User: What chemical problem does this site on the DUF1902 domain-containing protein from Geobacter sp. pose for a nanobody?

Expert: The site is mostly β-strand, with backbone groups that can take hydrogen bonds and side chains that mix greasy, aromatic and charged chemistry. A binder has to satisfy the polar groups while covering the nonpolar ones. All structures and outcomes here are computed, and none has been tested by experiment.

User: Here are the sequences, each numbered sequentially along its chain rather than by an antibody scheme.

Target: MKDDRLVYSAEQQINDEHYCISVYCRSDGRHYAKTFLSETDIIINDGSSLEEVLRIHRDLLPLAVTSRRSREILRSPRQELQEA

Starting nanobody: QVQLVESGGGLVQAGGSLRLSCAASGRTSSIFVMGWFRQAPGKEREFVAAILWSIGDAYYADSVKGRFTISRDNAKNTVYLQMNSLKPEDTAVYYCAAKRGTGGYVDDPGAYGYWGQGTQVTVSS

Predicted complex (target, then binder):
């Protein structure tokens, strides 16, 4: 975006799935990290530096993924099991 | 492996425009970031622009902001660089590059594991 710059990227593996972590730097020097779980489901964490936001995002992303998996099972367990 | 092929380079007058294309093939599912770099004779390869493959967020070198636009078409596995208001100092070989999930800065050529062979852009006065 105009003031926000994509500055860094990495991956994290959770349960044999690979998730992209992209990090942005704002003009004031603060950072935030994003992971797109879907077009409309985005995990965002912010921090004061690249190192801080990566640590925070890597700590929280597995929890967010697990939470979504639990919600999907409760909503439609049969449809989840038939997913291929 | 990933193969990258650039096209669209050529000779253009200052103030003109060119659009570069970079087609990716092979194991493209491993690509996280696509970038453009350029190298003028006797100079180090320099960052031009990068785009996050999945959502299209972009970052530009200060020297090209407002003049160049990076974009992508995931269905064709292709990234584009629209270059407007070209200047003689934009003359260089332009390289397309792809970055996998290994952590790294998007403006660091060392973070990119796959490279095209380059396309020449020459901007005349």
């Amino acid at each position: 975006m105009k003031d926000d710059r994509l500055v860094y990227s990495a991956e994290q593996q959770i349960n044999d799935e690979h998730y992209c972590i992209s990090v942005y730097c704002r003009s004031d020097g603060r950072h935030y990290a994003k992971t797109f779980l879907s077009e409309t489901d985005i995990i965002i964490n912010d921090g004061s530096s690249l190192e801080e936001v990566l640590r925070i995002h890597r700590d929280l992303l597995p929890l967010a993924v697990t939470s979504r998996r639990s919600r999907e099972i409760l909503r439609s367990p049969r449809q989840e099991l038939q997913e291929a | 492996q990933v193969q990258l092929v650039e096209s669209g380079g050529g000779l253009v007058q200052a103030g003109g425009s060119l659009r570069l294309s970079c087609a990716a093939s092979g194991r493209t599912s491993s690509i996280f970031v696509m970038g453009w770099f350029r190298q003028a004779p006797g100079k180090e390869r320099e960052f031009v622009a990068a785009i996050l493959w999945s959502i299209g967020d972009a970052y530009y070198a200060d020297s090209v902001k407002g003049r160049f636009t990076i974009s992508r078409d995931n269905a064709k596995n292709t990234v584009y660089l629209q270059m407007n208001s070209l200047k003689p100092e934009d003359t260089a070989v332009y390289y397309c590059a792809a970055k996998r999930g290994t952590g790294g800065y998007v403006d660091d050529p060392g973070a990119y594991g796959y490279w095209g062979q380059g396309t020449q852009v020459t901007v005349s006065s």

How do they meet?

Expert: The nanobody's CDR3 runs along a target strand, with G101, G104 and V106 making backbone hydrogen bonds to E11, S9 and V7, respectively. CDR1 and CDR2 cover neighboring side chains. This design is the parent sequence until a variant beats it, and every swap is in the nanobody.

User: What does L52Q in CDR2 do?

Expert: Predicted binding is unchanged. Leucine rests against the target's S22, while glutamine only grazes L6, C20 and S22. That contact seems to contribute little, and the parent sequence stays.

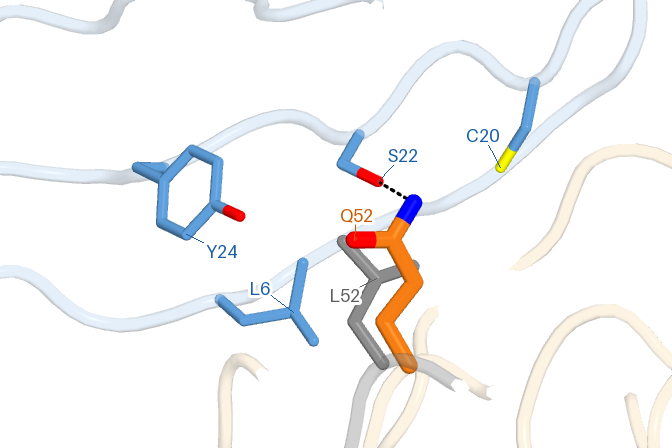
L52Q near target L6, C20, S22 and Y24, with the old side chain gray, the new one orange and target residues blue. Here and below, any dashes link polar atoms that lie close in one sampled model; the discussion ignores those that don't recur across predictions.

User: And L52S together with K99N in CDR3?

Expert: The pair is predicted to be deleterious, and the model finds no reliable pose. Serine is shorter than the leucine touching target S22, and asparagine may not reach target S9, whose side chain and backbone both hydrogen-bond with K99. Either could be responsible, and neither is kept.

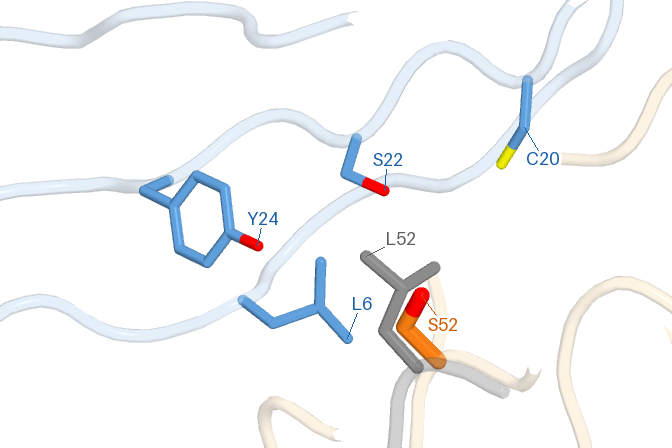
L52S with target L6, C20, S22 and Y24.

User: How about Y59I in CDR2 with Y105N in CDR3?

Expert: This variant comes out far behind in the prediction, with its placement uncertain. Y59 lies against target R5 and L6, and Y105 against Y8 and L50. Removing both rings probably sacrifices nonpolar contact, though their shares can't be separated here.

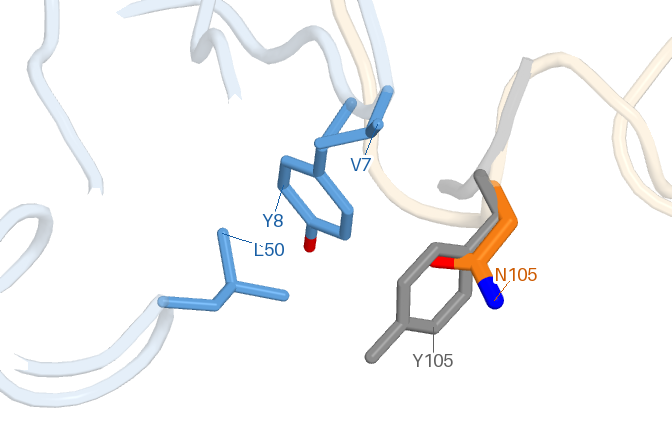
Y105N laid onto the earlier design's pose, beside target V7, Y8 and L50.

User: What happens with I55Y in CDR2 and V106I in CDR3?

Expert: Predicted binding is improved. Isoleucine 55 touches only target F36, whereas tyrosine also reaches S38 and E39. I106 keeps valine's contacts with target L6, V7 and Y8 and its backbone bond to V7. Elsewhere, the nanobody's F32 gains contact with target Y19, and its D57 forms a salt bridge with K34. The larger side chains may fill the interface better, but neither earns the credit alone. Both enter the parent sequence.

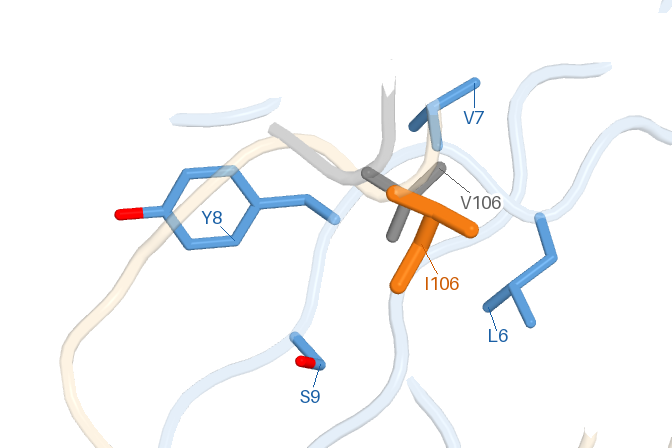
V106I with target L6, V7, Y8 and S9.

User: What about Y55L?

Expert: It is predicted to be very damaging, and no trustworthy pose emerges. The tyrosine it replaces touches target F36, S38 and E39. Those contacts don't explain so large a drop, since leucine's isomer isoleucine sits here in the starting design. Tyrosine stays.

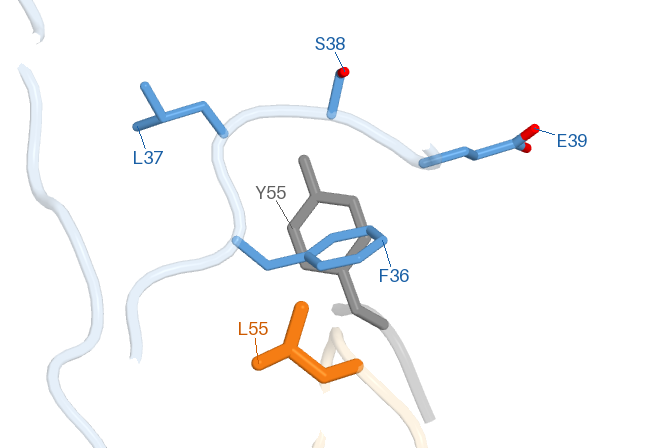
Y55L with target F36, L37, S38 and E39.

User: How do K99D and G104I, both in CDR3, fare?

Expert: Predicted binding is sharply reduced, leaving no dependable pose. Both original residues hydrogen-bond to target S9, K99 to its side chain and backbone, and G104 backbone to backbone. Aspartate shortens the side chain and reverses its charge, while isoleucine adds bulk where the two chains meet. Either might disturb the pairing, and both are dropped.

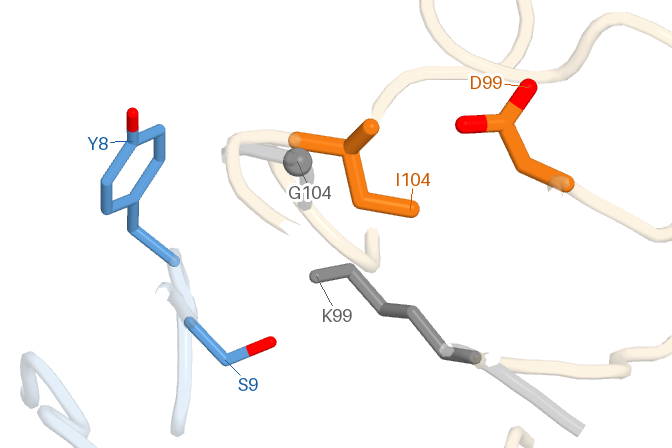
G104I and K99D with target Y8 and S9.

User: And Y59W with G101N in CDR3?

Expert: Together they are predicted to be strongly harmful, and the model can't place the nanobody with confidence. In the parent sequence, Y59 touches target R5 and G101 pairs with the backbone of E11. Tryptophan may be too large, or asparagine may unsettle the loop.

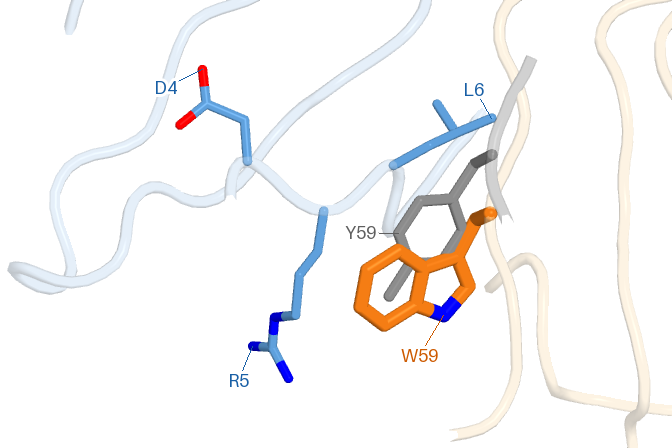
Y59W with target D4, R5 and L6.

User: What if G101N is paired with G103L?

Expert: That variant also falls far behind in the prediction, without a credible pose. G101 bonds to target E11, and G103 just brushes Y8, S9 and A10. Glycine allows tight turns and close approach, which this loop may need. G101N appears in two losing variants, but never alone, so it remains only a suspect.

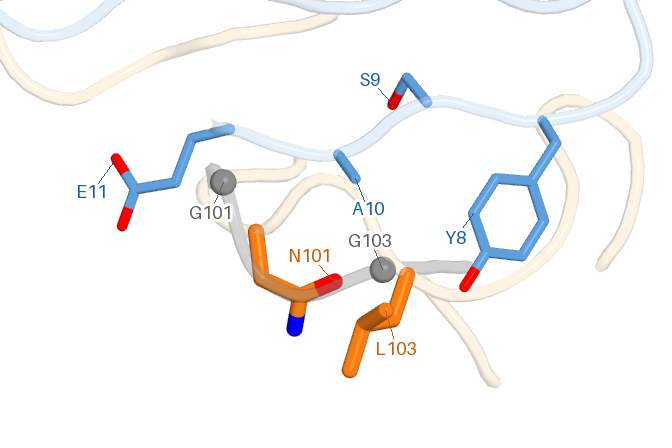
G101N and G103L laid onto the earlier design's pose, along target Y8, S9, A10 and E11.

User: What does Y59M do?

Expert: This swap is predicted to be beneficial. Tyrosine leans on target R5, while methionine lies against L6. A flexible nonpolar chain plausibly suits that leucine better than a rigid ring does. M59 joins the parent sequence.

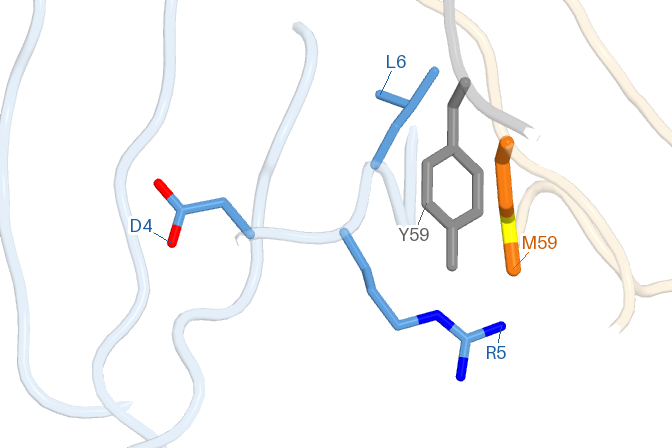
Y59M with target D4, R5 and L6.

User: How about D57E in CDR2 with Y105I?

Expert: Predicted binding is reduced. Glutamate retains aspartate's hydrogen bond to target Y24 and salt bridge to K34, but no longer nestles against Y24. Isoleucine 105 still touches target Y8 but loses L50, and the nanobody's G104 loses a backbone hydrogen bond to Y8. Both positions give up packing, so either may contribute, and neither swap is kept.

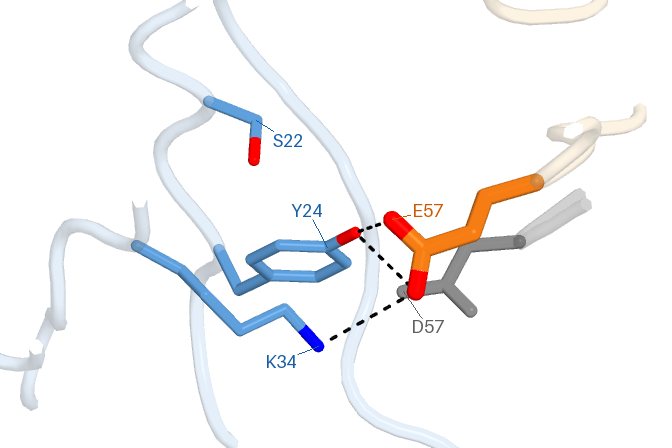
D57E with target S22, Y24 and K34.

User: And Y105R alone?

Expert: It is predicted to be highly deleterious. Tyrosine sits against target Y8 and L50, whereas arginine only skims V7, Y8 and L50, and G104's bond to Y8 disappears again. A charged, flexible chain seems a poor substitute for a flat ring on this largely nonpolar patch.

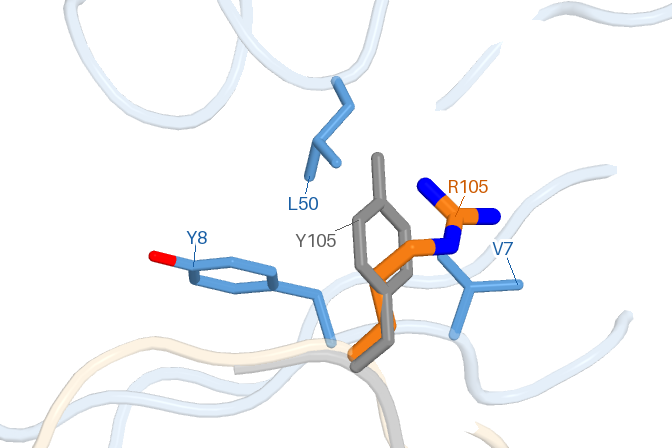
Y105R with target V7, Y8 and L50.

User: What comes of G104L?

Expert: Predicted binding is greatly reduced, and the pose becomes uncertain. G104's backbone hydrogen-bonds to target Y8 and S9. Leucine has the same backbone groups, so the likely trouble is a side chain that crowds the strand or a backbone shape that only glycine adopts easily. That could also account for the variant containing G104I.

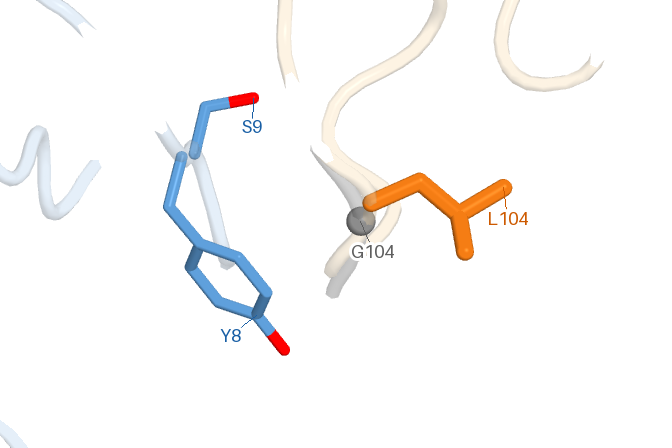
G104L with target Y8 and S9.

User: What about Y55F with K99L?

Expert: The pair is predicted to be neutral. Tyrosine 55 touches target F36 and E39, and phenylalanine touches both plus S38. Leucine 99 trades lysine's hydrogen bonds to target S9 for simple packing. The nanobody's F32 also gains contact with S9, while G104 loses its bond to Y8. Neither the tyrosine hydroxyl nor the lysine's bonds appear essential, although the swaps could offset each other. The parent sequence stays.

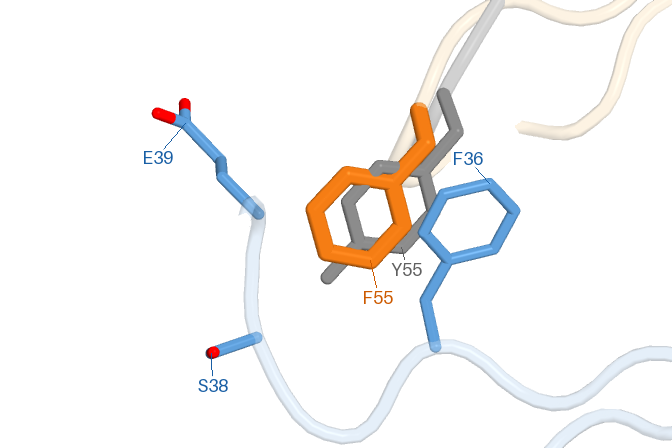
Y55F with target F36, S38 and E39.

User: How do M59V and I106L fare?

Expert: They come out ahead in the prediction. Valine 59 touches target R5 as well as the L6 that methionine contacts. Leucine 106 keeps isoleucine's contacts with L6, V7 and Y8 and the backbone bond to V7, and adds S9. Nearby, the backbone of the nanobody's framework residue Y60 gains a hydrogen bond to target R5, and Y105 reaches V7. G104's bond to Y8 is lost, so it seems dispensable. A closer fit along the strand may explain the gain, which belongs to the pair, and both swaps are carried forward.

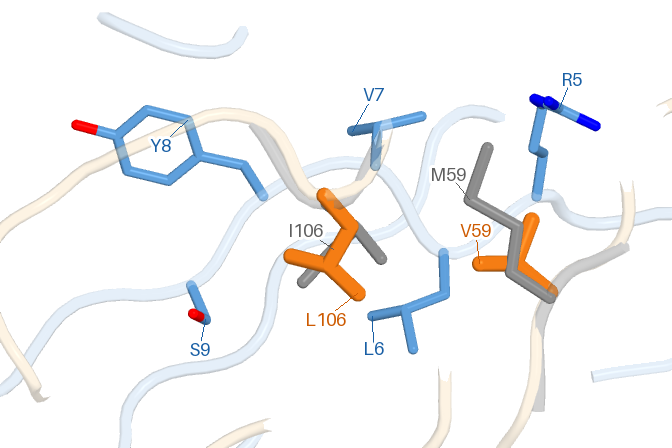
I106L and M59V with target R5, L6, V7, Y8 and S9.

User: And F32Y in CDR1 with Y55S?

Expert: These are predicted to be tolerated, with no net gain. Tyrosine 32 keeps phenylalanine's contacts with target E11 and C20 and adds a hydrogen bond to the backbone of H18. At 55, the parent's tyrosine now touches only target F36, and serine does too. The new bond might offset the lost ring, or both changes might matter little. Neither is adopted.

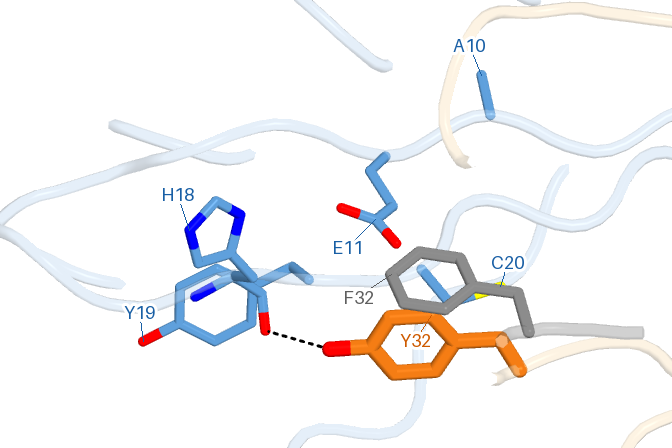
F32Y with target A10, E11, H18, Y19 and C20.

User: What does G104P do?

Expert: It is predicted to be severely damaging, and no convincing pose is found. Glycine pairs with the backbone of target S9, whereas proline has no amide hydrogen to donate and restricts the loop's shape. Alongside the leucine and isoleucine results, this suggests that the position needs glycine's small size or flexibility.

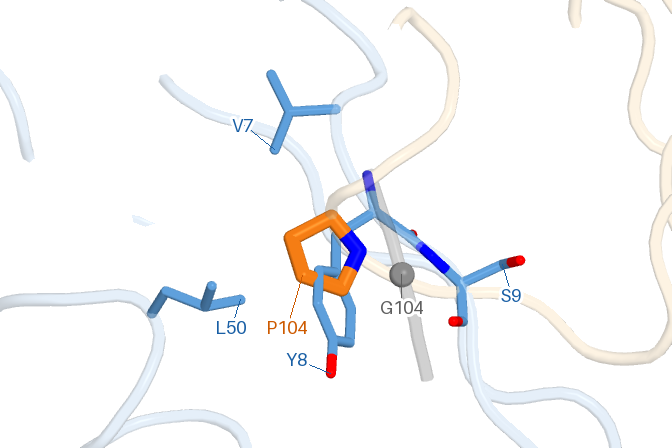
G104P laid onto the earlier design's pose, near target V7, Y8, S9 and L50.

User: How about Y105T?

Expert: The variant trails far behind in the prediction and has no reliable placement. Tyrosine spans target V7, Y8 and L50, and threonine is probably too short to cover them. That reading fits the variants with asparagine and isoleucine here, while the arginine result suggests that length alone isn't enough.

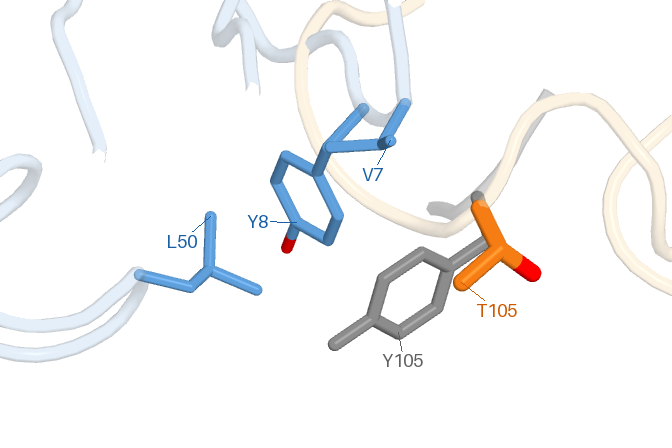
Y105T laid onto the earlier design's pose, beside target V7, Y8 and L50.

User: And Y55M?

Expert: This swap is predicted to be harmless but no help, so tyrosine stays. Methionine touches target F36, just as tyrosine does. A ring therefore seems unnecessary here, and the large drop with leucine in an earlier parent sequence remains unexplained.

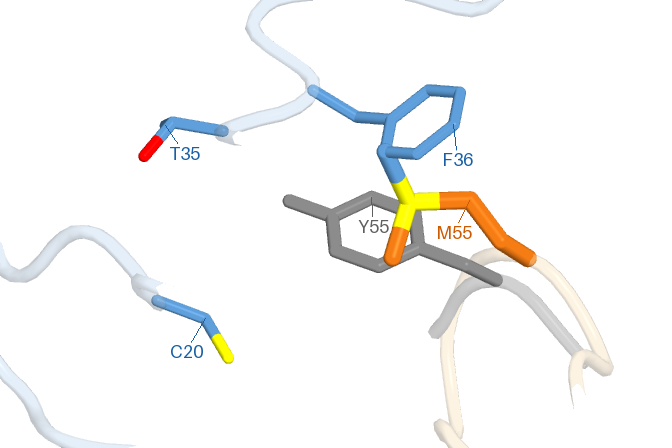
Y55M with target C20, T35 and F36.

User: Which design is best overall?

Expert: It is the one with I55Y, Y59V and V106L relative to the start. Its predicted binding is greatly improved, and its interface is modelled with confidence.

Final nanobody: QVQLVESGGGLVQAGGSLRLSCAASGRTSSIFVMGWFRQAPGKEREFVAAILWSYGDAVYADSVKGRFTISRDNAKNTVYLQMNSLKPEDTAVYYCAAKRGTGGYLDDPGAYGYWGQGTQVTVSS

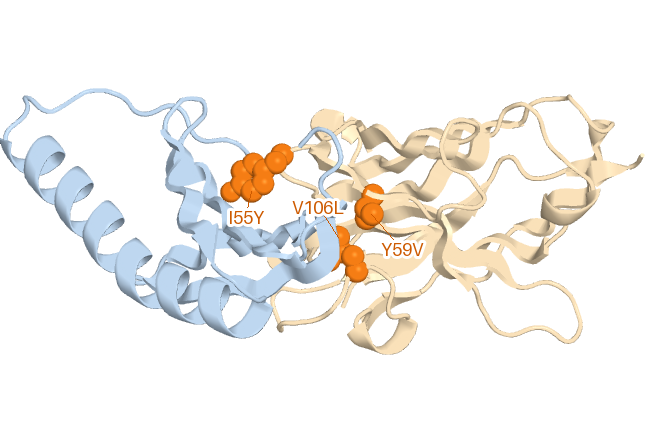
The whole final complex, with the target pale blue, the nanobody pale orange and side chains that differ from the start as orange spheres.

User: So what does this target want from a binder?

Expert: The predictions favor a CDR3 that pairs with the target strand through backbone hydrogen bonds from 101, 104 and 106 to E11, S9 and V7. They most clearly favor glycine at 104 and tyrosine at 105, whose ring covers target V7, Y8 and L50. Bulk or proline at 104 and small or charged side chains at 105 are best avoided. Keeping glycine at 101 and 103 is prudent, though neither is changed alone.

Along target R5 to S9, the predictions favor aliphatic side chains: methionine over tyrosine at 59, and best of all valine at 59 combined with leucine at 106. The best design also keeps an aromatic residue at 32 against target E11 and C20, and aspartate at 57 against Y24.

Other positions look more permissive. Glutamine is tolerated at 52, and lysine or leucine can serve at 99, where asparagine and aspartate appear only in losing pairs. Position 55, beside target F36, accepts tyrosine or methionine, and phenylalanine or serine in paired swaps, but the predictions warn against leucine there.